# Antibody Fv designs against a Blastomonas tail assembly chaperone

The target was the tail assembly chaperone E/41/14-like protein from Blastomonas.

Target sequence: MAAQTIHRLKHPVALQFRQSDGSIRDESITELKLRRPAARDLRLVDSYGSQMVGMMIALIAALSGQEIEVIEKLDAEDFGDLSDVVSDFLPDGPKTGATG

Starting Fv, each chain numbered sequentially: VH: QVQLVQSGAEVKKPGASVKVSCKASGYTYKYDEISWVRQAPGQGIEWMGWINLDSGKTNYAQKVQGRVTMTTDRSTSTAYMDLRSLRSDDTAVYYCARGLDIIFIGDYIDIVKAVWGQGTTVTVSS VL: DVVMTQSPLSLPVTLGQPASISCRSSQSLLDSDGDTYLNWFQQRPGQSPRRLIYKASKRSSGVPDRFSGSGSGTDFTLKISRVEAEDVGFYYCMQDLQATHTFGGGTKVEIK

Co-folded model of the target and the binder:
Amino acid sequence: MAAQTIHRLKHPVALQFRQSDGSIRDESITELKLRRPAARDLRLVDSYGSQMVGMMIALIAALSGQEIEVIEKLDAEDFGDLSDVVSDFLPDGPKTGATG
Amino acid sequence: QVQLVQSGAEVKKPGASVKVSCKASGYTYKYDEISWVRQAPGQGIEWMGWINLDSGKTNYAQKVQGRVTMTTDRSTSTAYMDLRSLRSDDTAVYYCARGLDIIFIGDYIDIVKAVWGQGTTVTVSS
Amino acid sequence: DVVMTQSPLSLPVTLGQPASISCRSSQSLLDSDGDTYLNWFQQRPGQSPRRLIYKASKRSSGVPDRFSGSGSGTDFTLKISRVEAEDVGFYYCMQDLQATHTFGGGTKVEIK
Repeated sequence: MAAQTIHRLKHPVALQFRQSDGSIRDESITELKLRRPAARDLRLVDSYGSQMVGMMIALIAALSGQEIEVIEKLDAEDFGDLSDVVSDFLPDGPKTGATG
Repeated sequence: QVQLVQSGAEVKKPGASVKVSCKASGYTYKYDEISWVRQAPGQGIEWMGWINLDSGKTNYAQKVQGRVTMTTDRSTSTAYMDLRSLRSDDTAVYYCARGLDIIFIGDYIDIVKAVWGQGTTVTVSS
Repeated sequence: DVVMTQSPLSLPVTLGQPASISCRSSQSLLDSDGDTYLNWFQQRPGQSPRRLIYKASKRSSGVPDRFSGSGSGTDFTLKISRVEAEDVGFYYCMQDLQATHTFGGGTKVEIK
């Protein structure tokens, strides 16, 4: 059974969808469900070099199954909290006080 | 990112039924829809219908109305297309697809990404 | 149902040259929201279809800029500015303004 972390957002993300019947529906993303990374997901670290924010956006999107554009709309507080969660999944790497 | 994986190929006799599955992996929004189309050998694309993943609301093409049922199982993120009273002209590759128009409130972003399943070949022969 | 009529049915093309495909709808695809709900799909041999153009003129993510869509109301055009070998296949217009979606009959693009 794969481990999954549920993070409840302090600042929900509001989205709108146009449905096939022409109606508009509101969605409020109130939580993200993050799976544990596979080795494939960790390739994202290699792609970003020192671009830490871009890397974290990409990792959160991959692990939650959300579109990158949705992750880019997270409040900074929730992004920071999620970055901490994702950092706990990562193997030991270069030490940095900023990421914990 | 959403991926759609369909069930394997089917061979059926006229008068039988077929049920094709379409499993979504990745995040699915409450108001997402799955469309079903088919393509007979050497022919163009024919729309069959769509199902809303939340409400279960459906809309079917008139040509298949009365013979098709589209359903969803939210617990497994799987959509189903059941086609009954099969005829030889139902022989086709059947595709599921998900379209997504996201419009953010206050910061407009128009995200339209079509994700298609790999297709399911259904052969109806006597 | 909205009828979608494509022309030509077959389009032989030369690599590096432009190509153009037309689509006509039996009624306007302009919605009250100001958008026009006309899509273009590409199907390469042996592959699932993919959307190239939505809302008449907007390219889907990852679609090369040699593809462009234009038109309004009932008359629409897909253009390929410089045809490449990978552009061989079938092209379909589709309307999703109405709840009942309809496809054009398709245009086969093949190298001369």

Every structure and outcome here was computed, and none was measured in an assay.

## Design 1: heavy Y29K, I103E, I109L; light Y37S

Initially, heavy Y29 lay against target L15, F17 and I29 and hydrogen-bonded to Q66. Heavy I103 paired backbones with target Q16, light Y37 held target R18, and heavy I109 had no regular partner.

The changes seemed to hurt predicted binding badly. No reliable pose emerged, possibly because lysine suited the hydrophobic patch poorly.

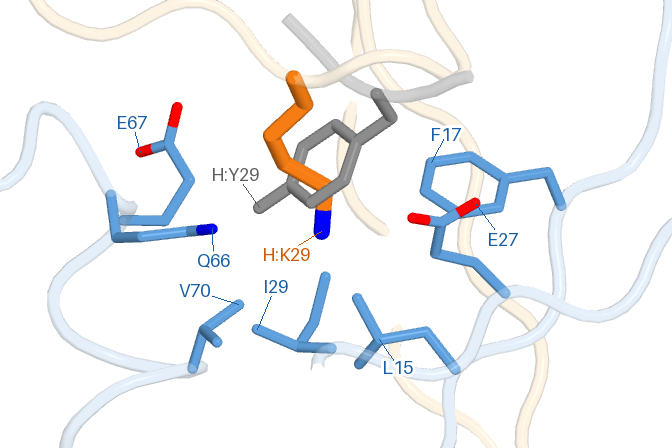
Heavy Y29K overlaid on the earlier pose, with the old side chain gray, the new orange, and target residues including L15, F17 and I29 blue. Only one of the repeated predictions is pictured each time, with dashes for its possible hydrogen bonds; only those that persist from model to model count as bonds in the text.

## Design 2: heavy Y31S, I105P, I111L

Heavy Y31 rested on target R25, D26 and E27, heavy I105 on target Q16, and heavy I111 on target E69.

Bearing these substitutions, the binder was predicted to bind more strongly and became the running best. The serine hydrogen-bonded to target Q19 and E27, the proline added target A14 and L15, and the leucine added target E67. Heavy D54 gained a salt bridge to target R25, perhaps using room the tyrosine had vacated.

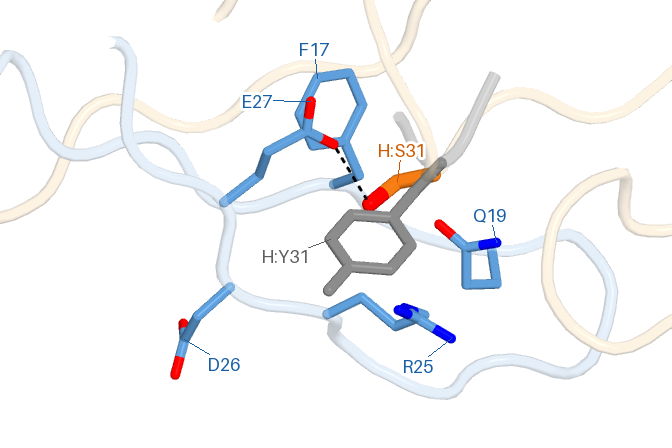
Heavy Y31S with target F17, Q19, R25 and E27.

## Design 3: heavy Y29V, L100G

Heavy Y29 covered target L15, F17, E27 and I29, while heavy L100 touched target E67.

With this pair included, the binder was expected to fall far below the running best. It could not be placed confidently; shrinking both side chains may have removed needed packing.

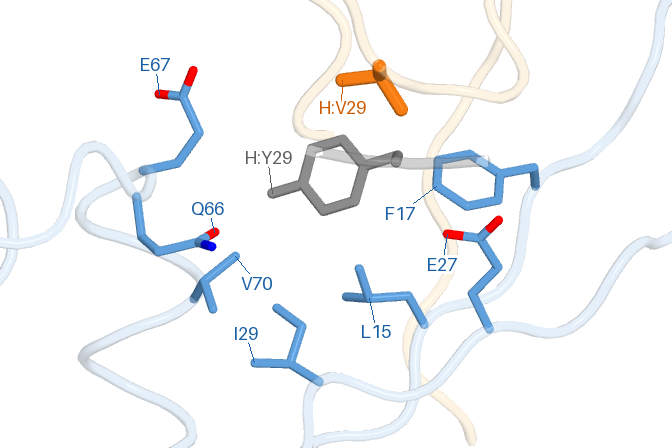
Heavy Y29V with target L15, F17 and I29.

## Design 4: heavy S31T, F104N, D107N; light D33E

Heavy S31 hydrogen-bonded to target Q19 and E27, and heavy F104 sat among target L15, E69, V70 and K73. Heavy D107 paired with target K73, and light D33 grazed target R18.

This binder was predicted to bind far less avidly than the running best. Its pose was uncertain, but losing a ring and a negative charge beside target K73 was a plausible cause.

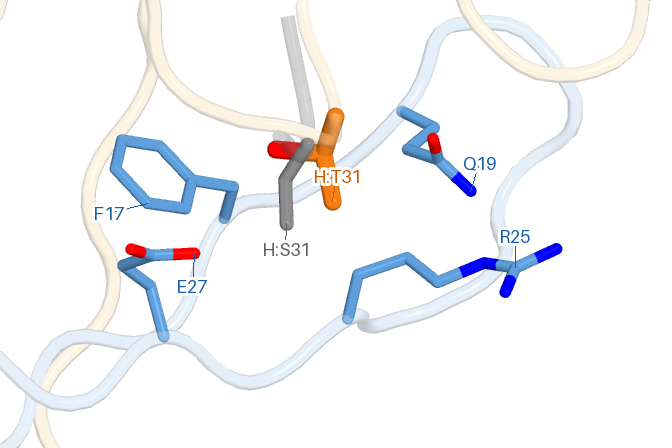
Heavy S31T with target Q19 and E27.

## Design 5: heavy Y29S, I103V, F104E, L111M

The rings of heavy Y29 and F104 both met target L15. Heavy I103 lay along target Q16, and heavy L111 against target E67 and E69.

The changes seemed to hurt modelled binding. The valine kept the backbone bond to target Q16, but the methionine touched only target E69. The serine bonded to target E27 and the glutamate to target K73, which lost heavy D107. These polar contacts apparently could not replace aromatic packing.

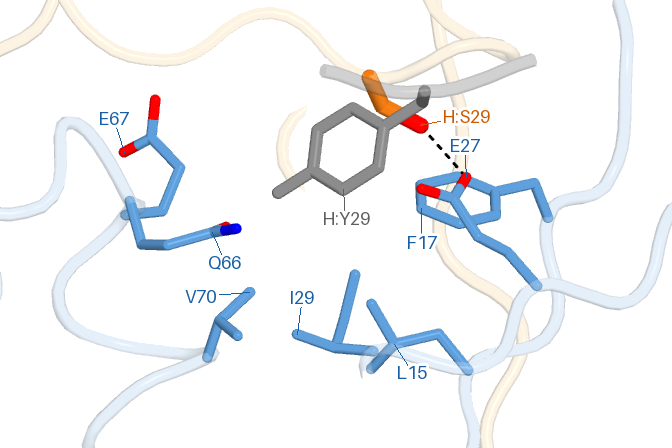
Heavy Y29S with target L15, F17 and E27.

## Design 6: heavy K30Y, L111S; light D31S

Heavy K30 contacted target E27, heavy L111 met target E67 and E69, and light D31 formed a salt bridge with target R18.

Bearing these substitutions, the binder had much weaker predicted binding and no dependable pose. Removing charges complementary to the target may have contributed.

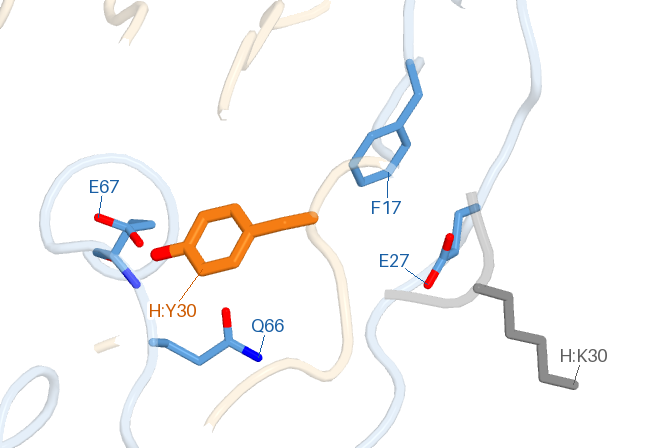
Heavy K30Y overlaid on the earlier pose, with target F17, E27 and Q66.

## Design 7: heavy Y29R; light D33S

Heavy Y29 spanned target L15, F17, E27 and I29, whereas light D33 only brushed target R18.

With both included, the binder was expected to underperform the running best. The arginine retained only target F17 and Q66, and heavy K30 and S31 lost backbone hydrogen bonds. Since the light-chain contact had been marginal, losing the tyrosine was the likelier cause.

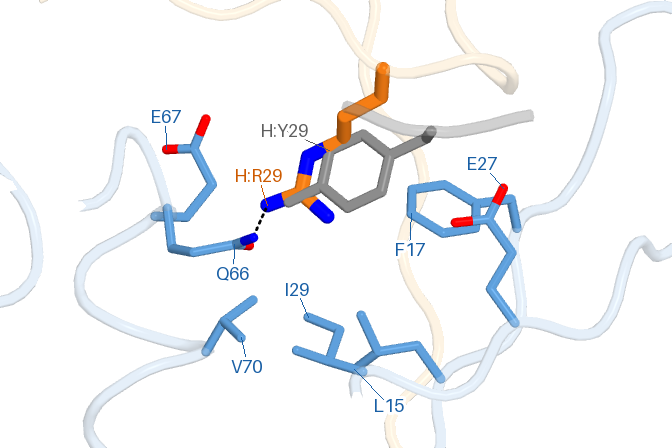
Heavy Y29R with target L15, F17 and Q66.

## Design 8: heavy E33Y, I102Q, L111Y; light A99Y

Heavy E33 hydrogen-bonded to target S20, which light A99 skimmed. Heavy I102 covered target L15 and F17, and heavy L111 met target E67 and E69.

This binder was predicted to bind far less avidly than the running best. No trustworthy pose was found; crowding by the tyrosines or a polar glutamine on the hydrophobic patch could have been responsible.

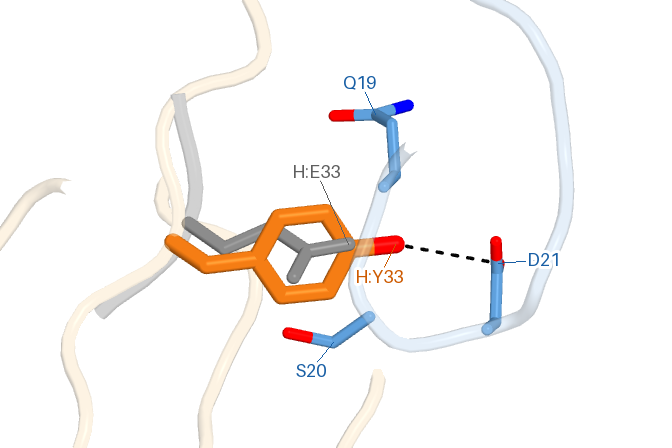
Heavy E33Y with target Q19, S20 and D21.

## Design 9: heavy T28K, Y29E, F104H; light A99T

Heavy Y29 and F104 flanked target L15, while heavy T28 and light A99 made little or no contact.

The changes seemed to hurt predicted binding severely and left the pose unresolved. As in design 5, both rings had given way to more polar groups, probably a poor match for this surface.

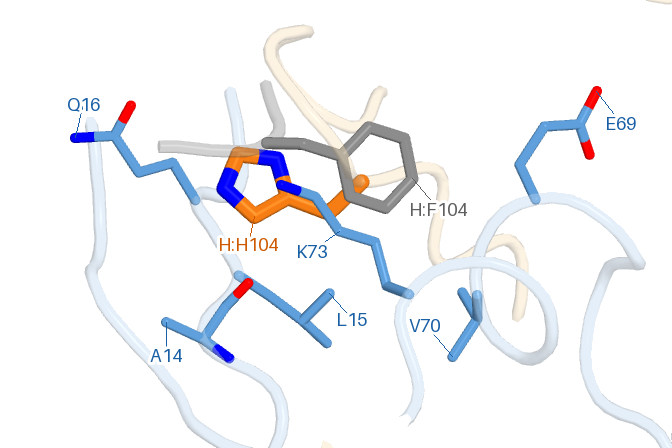
Heavy F104H with target L15, V70 and K73.

## Design 10: heavy T28I, S31Y, L100P, D101I

Heavy T28 had no partner, and heavy S31 bonded to target Q19 and E27. Heavy L100 touched target E67, and heavy D101 paired backbones with target R18.

Bearing these substitutions, the binder had about the same predicted strength and was not kept. Heavy I101 preserved the backbone pairing. Heavy R98 gained a salt bridge to target E67 as heavy D54 lost its bridge to target R25, so gains and losses may have cancelled.

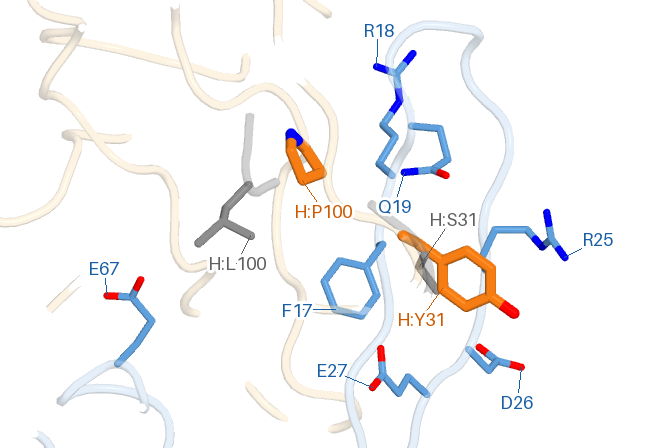
Heavy S31Y and L100P with target F17, Q19, R25 and E67.

## Design 11: heavy N52Q, D101V

Heavy N52 scarcely reached target Q19, and heavy D101 lay against target R18.

With this pair included, the binder was expected to outbind the running best, and replaced it. The longer glutamine hydrogen-bonded to target Q19, while the valine kept the backbone pairing. Heavy L100 met target F17, and heavy R98 again bridged to target E67, perhaps freed by removal of the nearby aspartate.

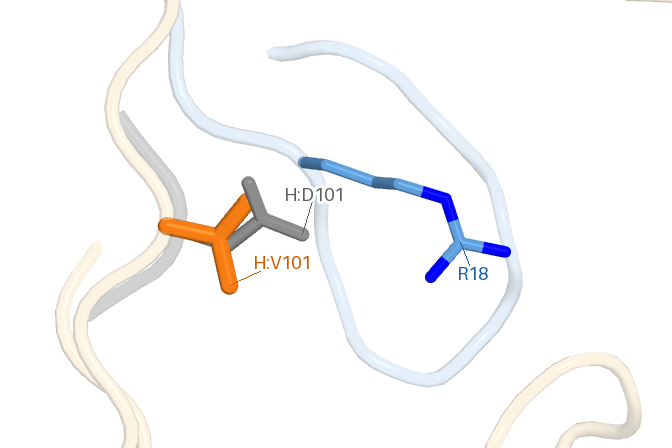
Heavy D101V with target R18.

## Design 12: heavy Y29W, R98K, L111P

Heavy Y29 combined hydrophobic packing with a hydrogen bond to target Q66. Heavy R98 and L111 both engaged target E67.

This binder was predicted to bind less avidly than the running best. The tryptophan still covered the patch but lacked the hydrogen bond, and neither the lysine nor the proline held a lasting contact. Any of these losses could have mattered.

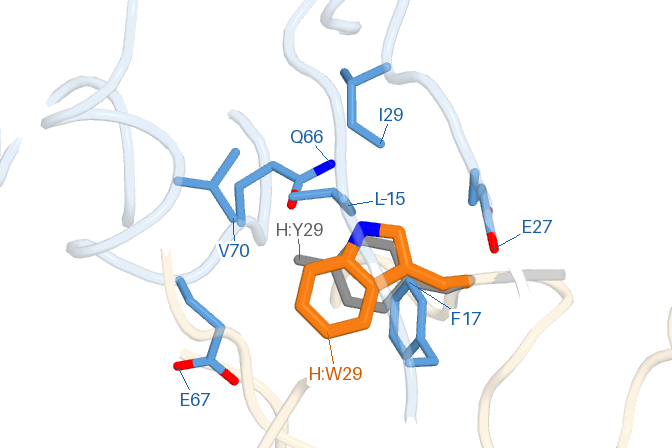
Heavy Y29W with target L15, F17, Q66 and V70.

## Design 13: heavy Y29R, S55P, I103F; light D96N

Heavy Y29 covered target L15, F17 and I29, and heavy I103 paired with target Q16. Heavy S55 and light D96 grazed target R25 and R18, respectively.

The changes seemed to hurt computed binding. The phenylalanine preserved the backbone pairing. The arginine gained a salt bridge to target E67 but left L15 and I29, suggesting that charge pairing did not repay the lost packing.

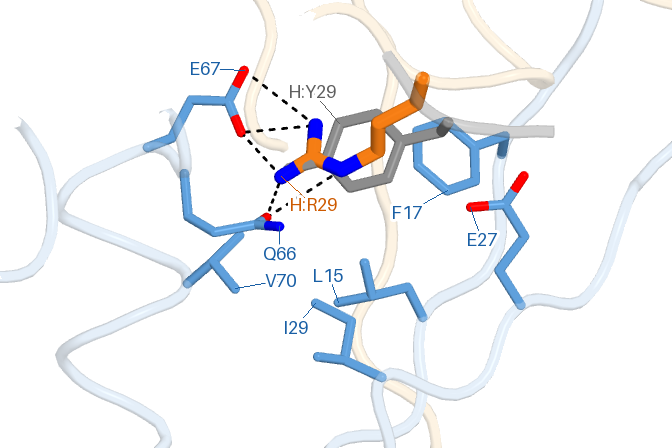
Heavy Y29R with target F17, Q66 and E67.

## Design 14: heavy S31T, V101E, I102T, P105R

Heavy S31 and I102 touched target F17, the latter also reaching L15. Heavy V101 and P105 rested on target R18 and Q16, respectively.

Bearing these substitutions, the binder was predicted to bind less strongly. Heavy T31 lost target F17, and heavy T102 lost target L15. The bridge from heavy R98 to target E67 also vanished, consistent with an acid at heavy 101 competing for that arginine.

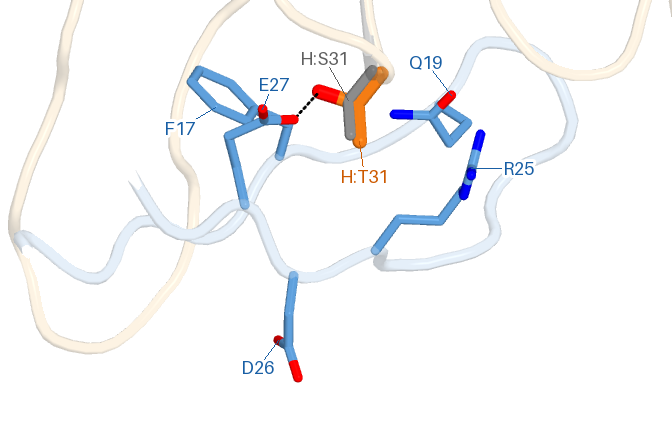
Heavy S31T with target F17, Q19, R25 and E27.

## Design 15: heavy Y29F, E33L; light Y37D

Heavy Y29, heavy E33 and light Y37 hydrogen-bonded to target Q66, S20 and R18, respectively.

With these substitutions included, the binder was expected to trail the running best by a wide margin. Those hydrogen bonds all disappeared, the phenylalanine kept only target L15 and F17, and the aspartate found no steady partner. The remaining packing was apparently insufficient.

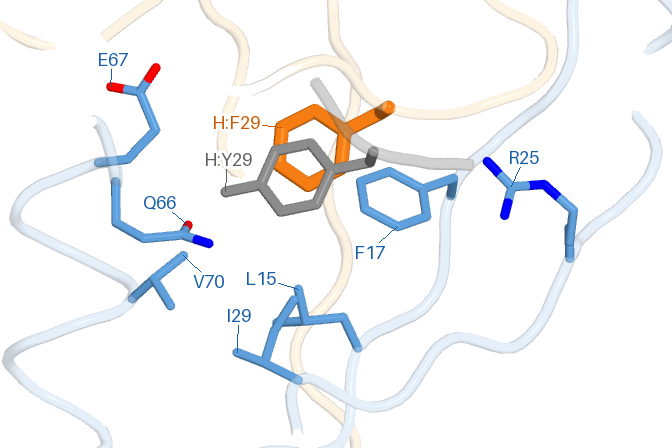
Heavy Y29F with target L15, F17 and Q66.

## Design 16: heavy S31G, S55D, K57R; light Y37W

Heavy S31 bonded to target Q19 and E27, and heavy S55 brushed target R25. Heavy K57 paired with target D21, and light Y37 with target R18.

This binder was predicted to bind more avidly than the running best and was carried forward. Heavy D55 formed a salt bridge with target R25. Heavy R57 kept target D21 and added a hydrogen bond to S23, though it approached the like-charged R25. The glycine retained a backbone bond to target Q19, and the tryptophan lay on target R18. The new polar contacts plausibly outweighed those given up.

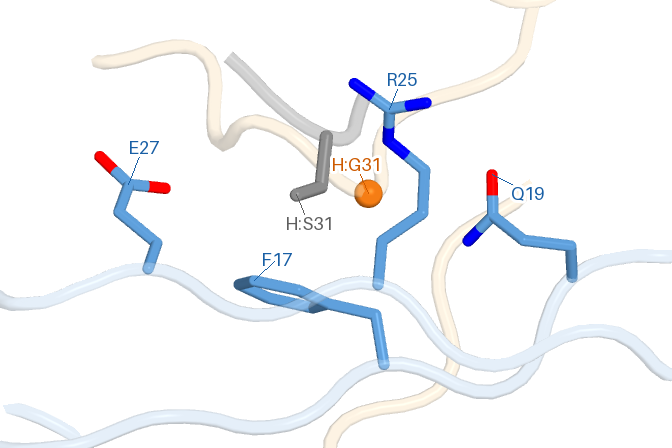
Heavy S31G with target Q19, R25 and E27.

## Design 17: heavy Y108G, L111I; light D96N

Heavy L111 touched target E67, while heavy Y108 and light D96 had no consistent contacts.

The changes seemed to do little to predicted binding and were not kept. The isoleucine met target E69 instead; a conservative swap and changes at noncontacting positions probably disturbed little.

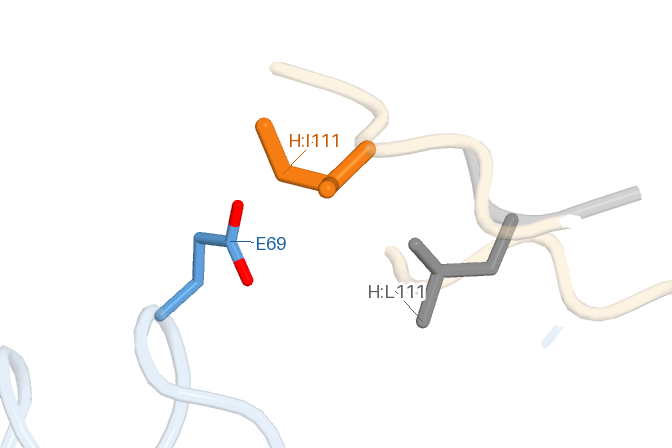
Heavy L111I with target E69, the old binder overlaid on the new pose.

## Design 18: heavy G31Y, Q52L, R57K, I109H

Heavy G31 and Q52 hydrogen-bonded to target Q19. Heavy R57 engaged target D21 and S23, and heavy I109 touched target E69.

This binder was predicted to bind less avidly than the running best. The tyrosine packed broadly, but these positions lost their hydrogen bonds to target Q19 and S23, and the histidine left target E69. Added bulk apparently did not compensate.

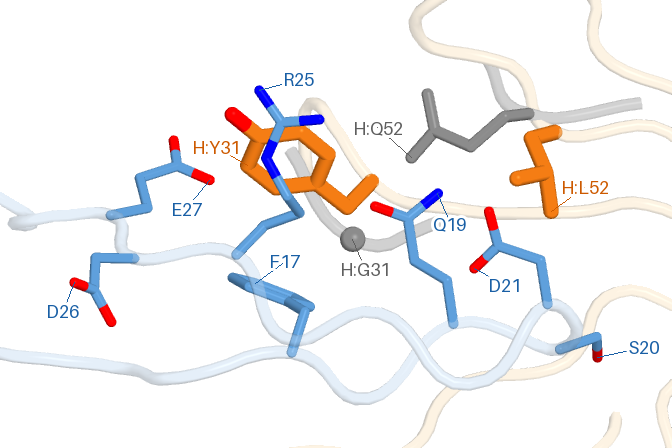
Heavy G31Y and Q52L with target F17, Q19, R25 and E27.

## Substitutions carried forward

Design 16 was the best overall, with heavy Y31G, N52Q, S55D, K57R, D101V, I105P and I111L, plus light Y37W. Its predicted binding was far better than the start's, and its modelled interface was moderately confident.

Final sequence: VH: QVQLVQSGAEVKKPGASVKVSCKASGYTYKGDEISWVRQAPGQGIEWMGWIQLDDGRTNYAQKVQGRVTMTTDRSTSTAYMDLRSLRSDDTAVYYCARGLVIIFPGDYIDLVKAVWGQGTTVTVSS VL: DVVMTQSPLSLPVTLGQPASISCRSSQSLLDSDGDTWLNWFQQRPGQSPRRLIYKASKRSSGVPDRFSGSGSGTDFTLKISRVEAEDVGFYYCMQDLQATHTFGGGTKVEIK

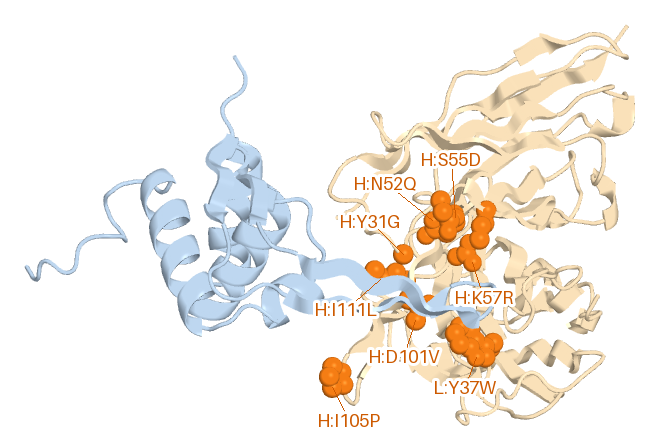
The final complex, with the target pale blue, the binder pale orange and side chains differing from the start as orange spheres.

## What the predictions favored

Substitutions always came in groups, so individual preferences remained inferences. The predictions favored heavy Y29, I102 and F104 over the hydrophobic patch around target L15 and F17. Tyrosine at heavy 29 supplied both packing and a hydrogen bond to target Q66, and every design replacing it fared worse.

Heavy 101 and 103 paired with target R18 and Q16 through their backbones, with an uncharged side chain preferred at 101. Around them, the predictions favored heavy E33 for target S20, heavy Q52 for target Q19, acids at heavy 54 and 55 for target R25, and arginines at heavy 57 and 98 for target D21 and E67. An aromatic suited light 37, and leucine or isoleucine suited heavy 111. Serine or glycine at heavy 31 accompanied gains, although tyrosine was tolerated in one combination.

The predictions argued against placing polar or charged residues on the hydrophobic patch, and against trading the surrounding hydrogen bonds for packing alone.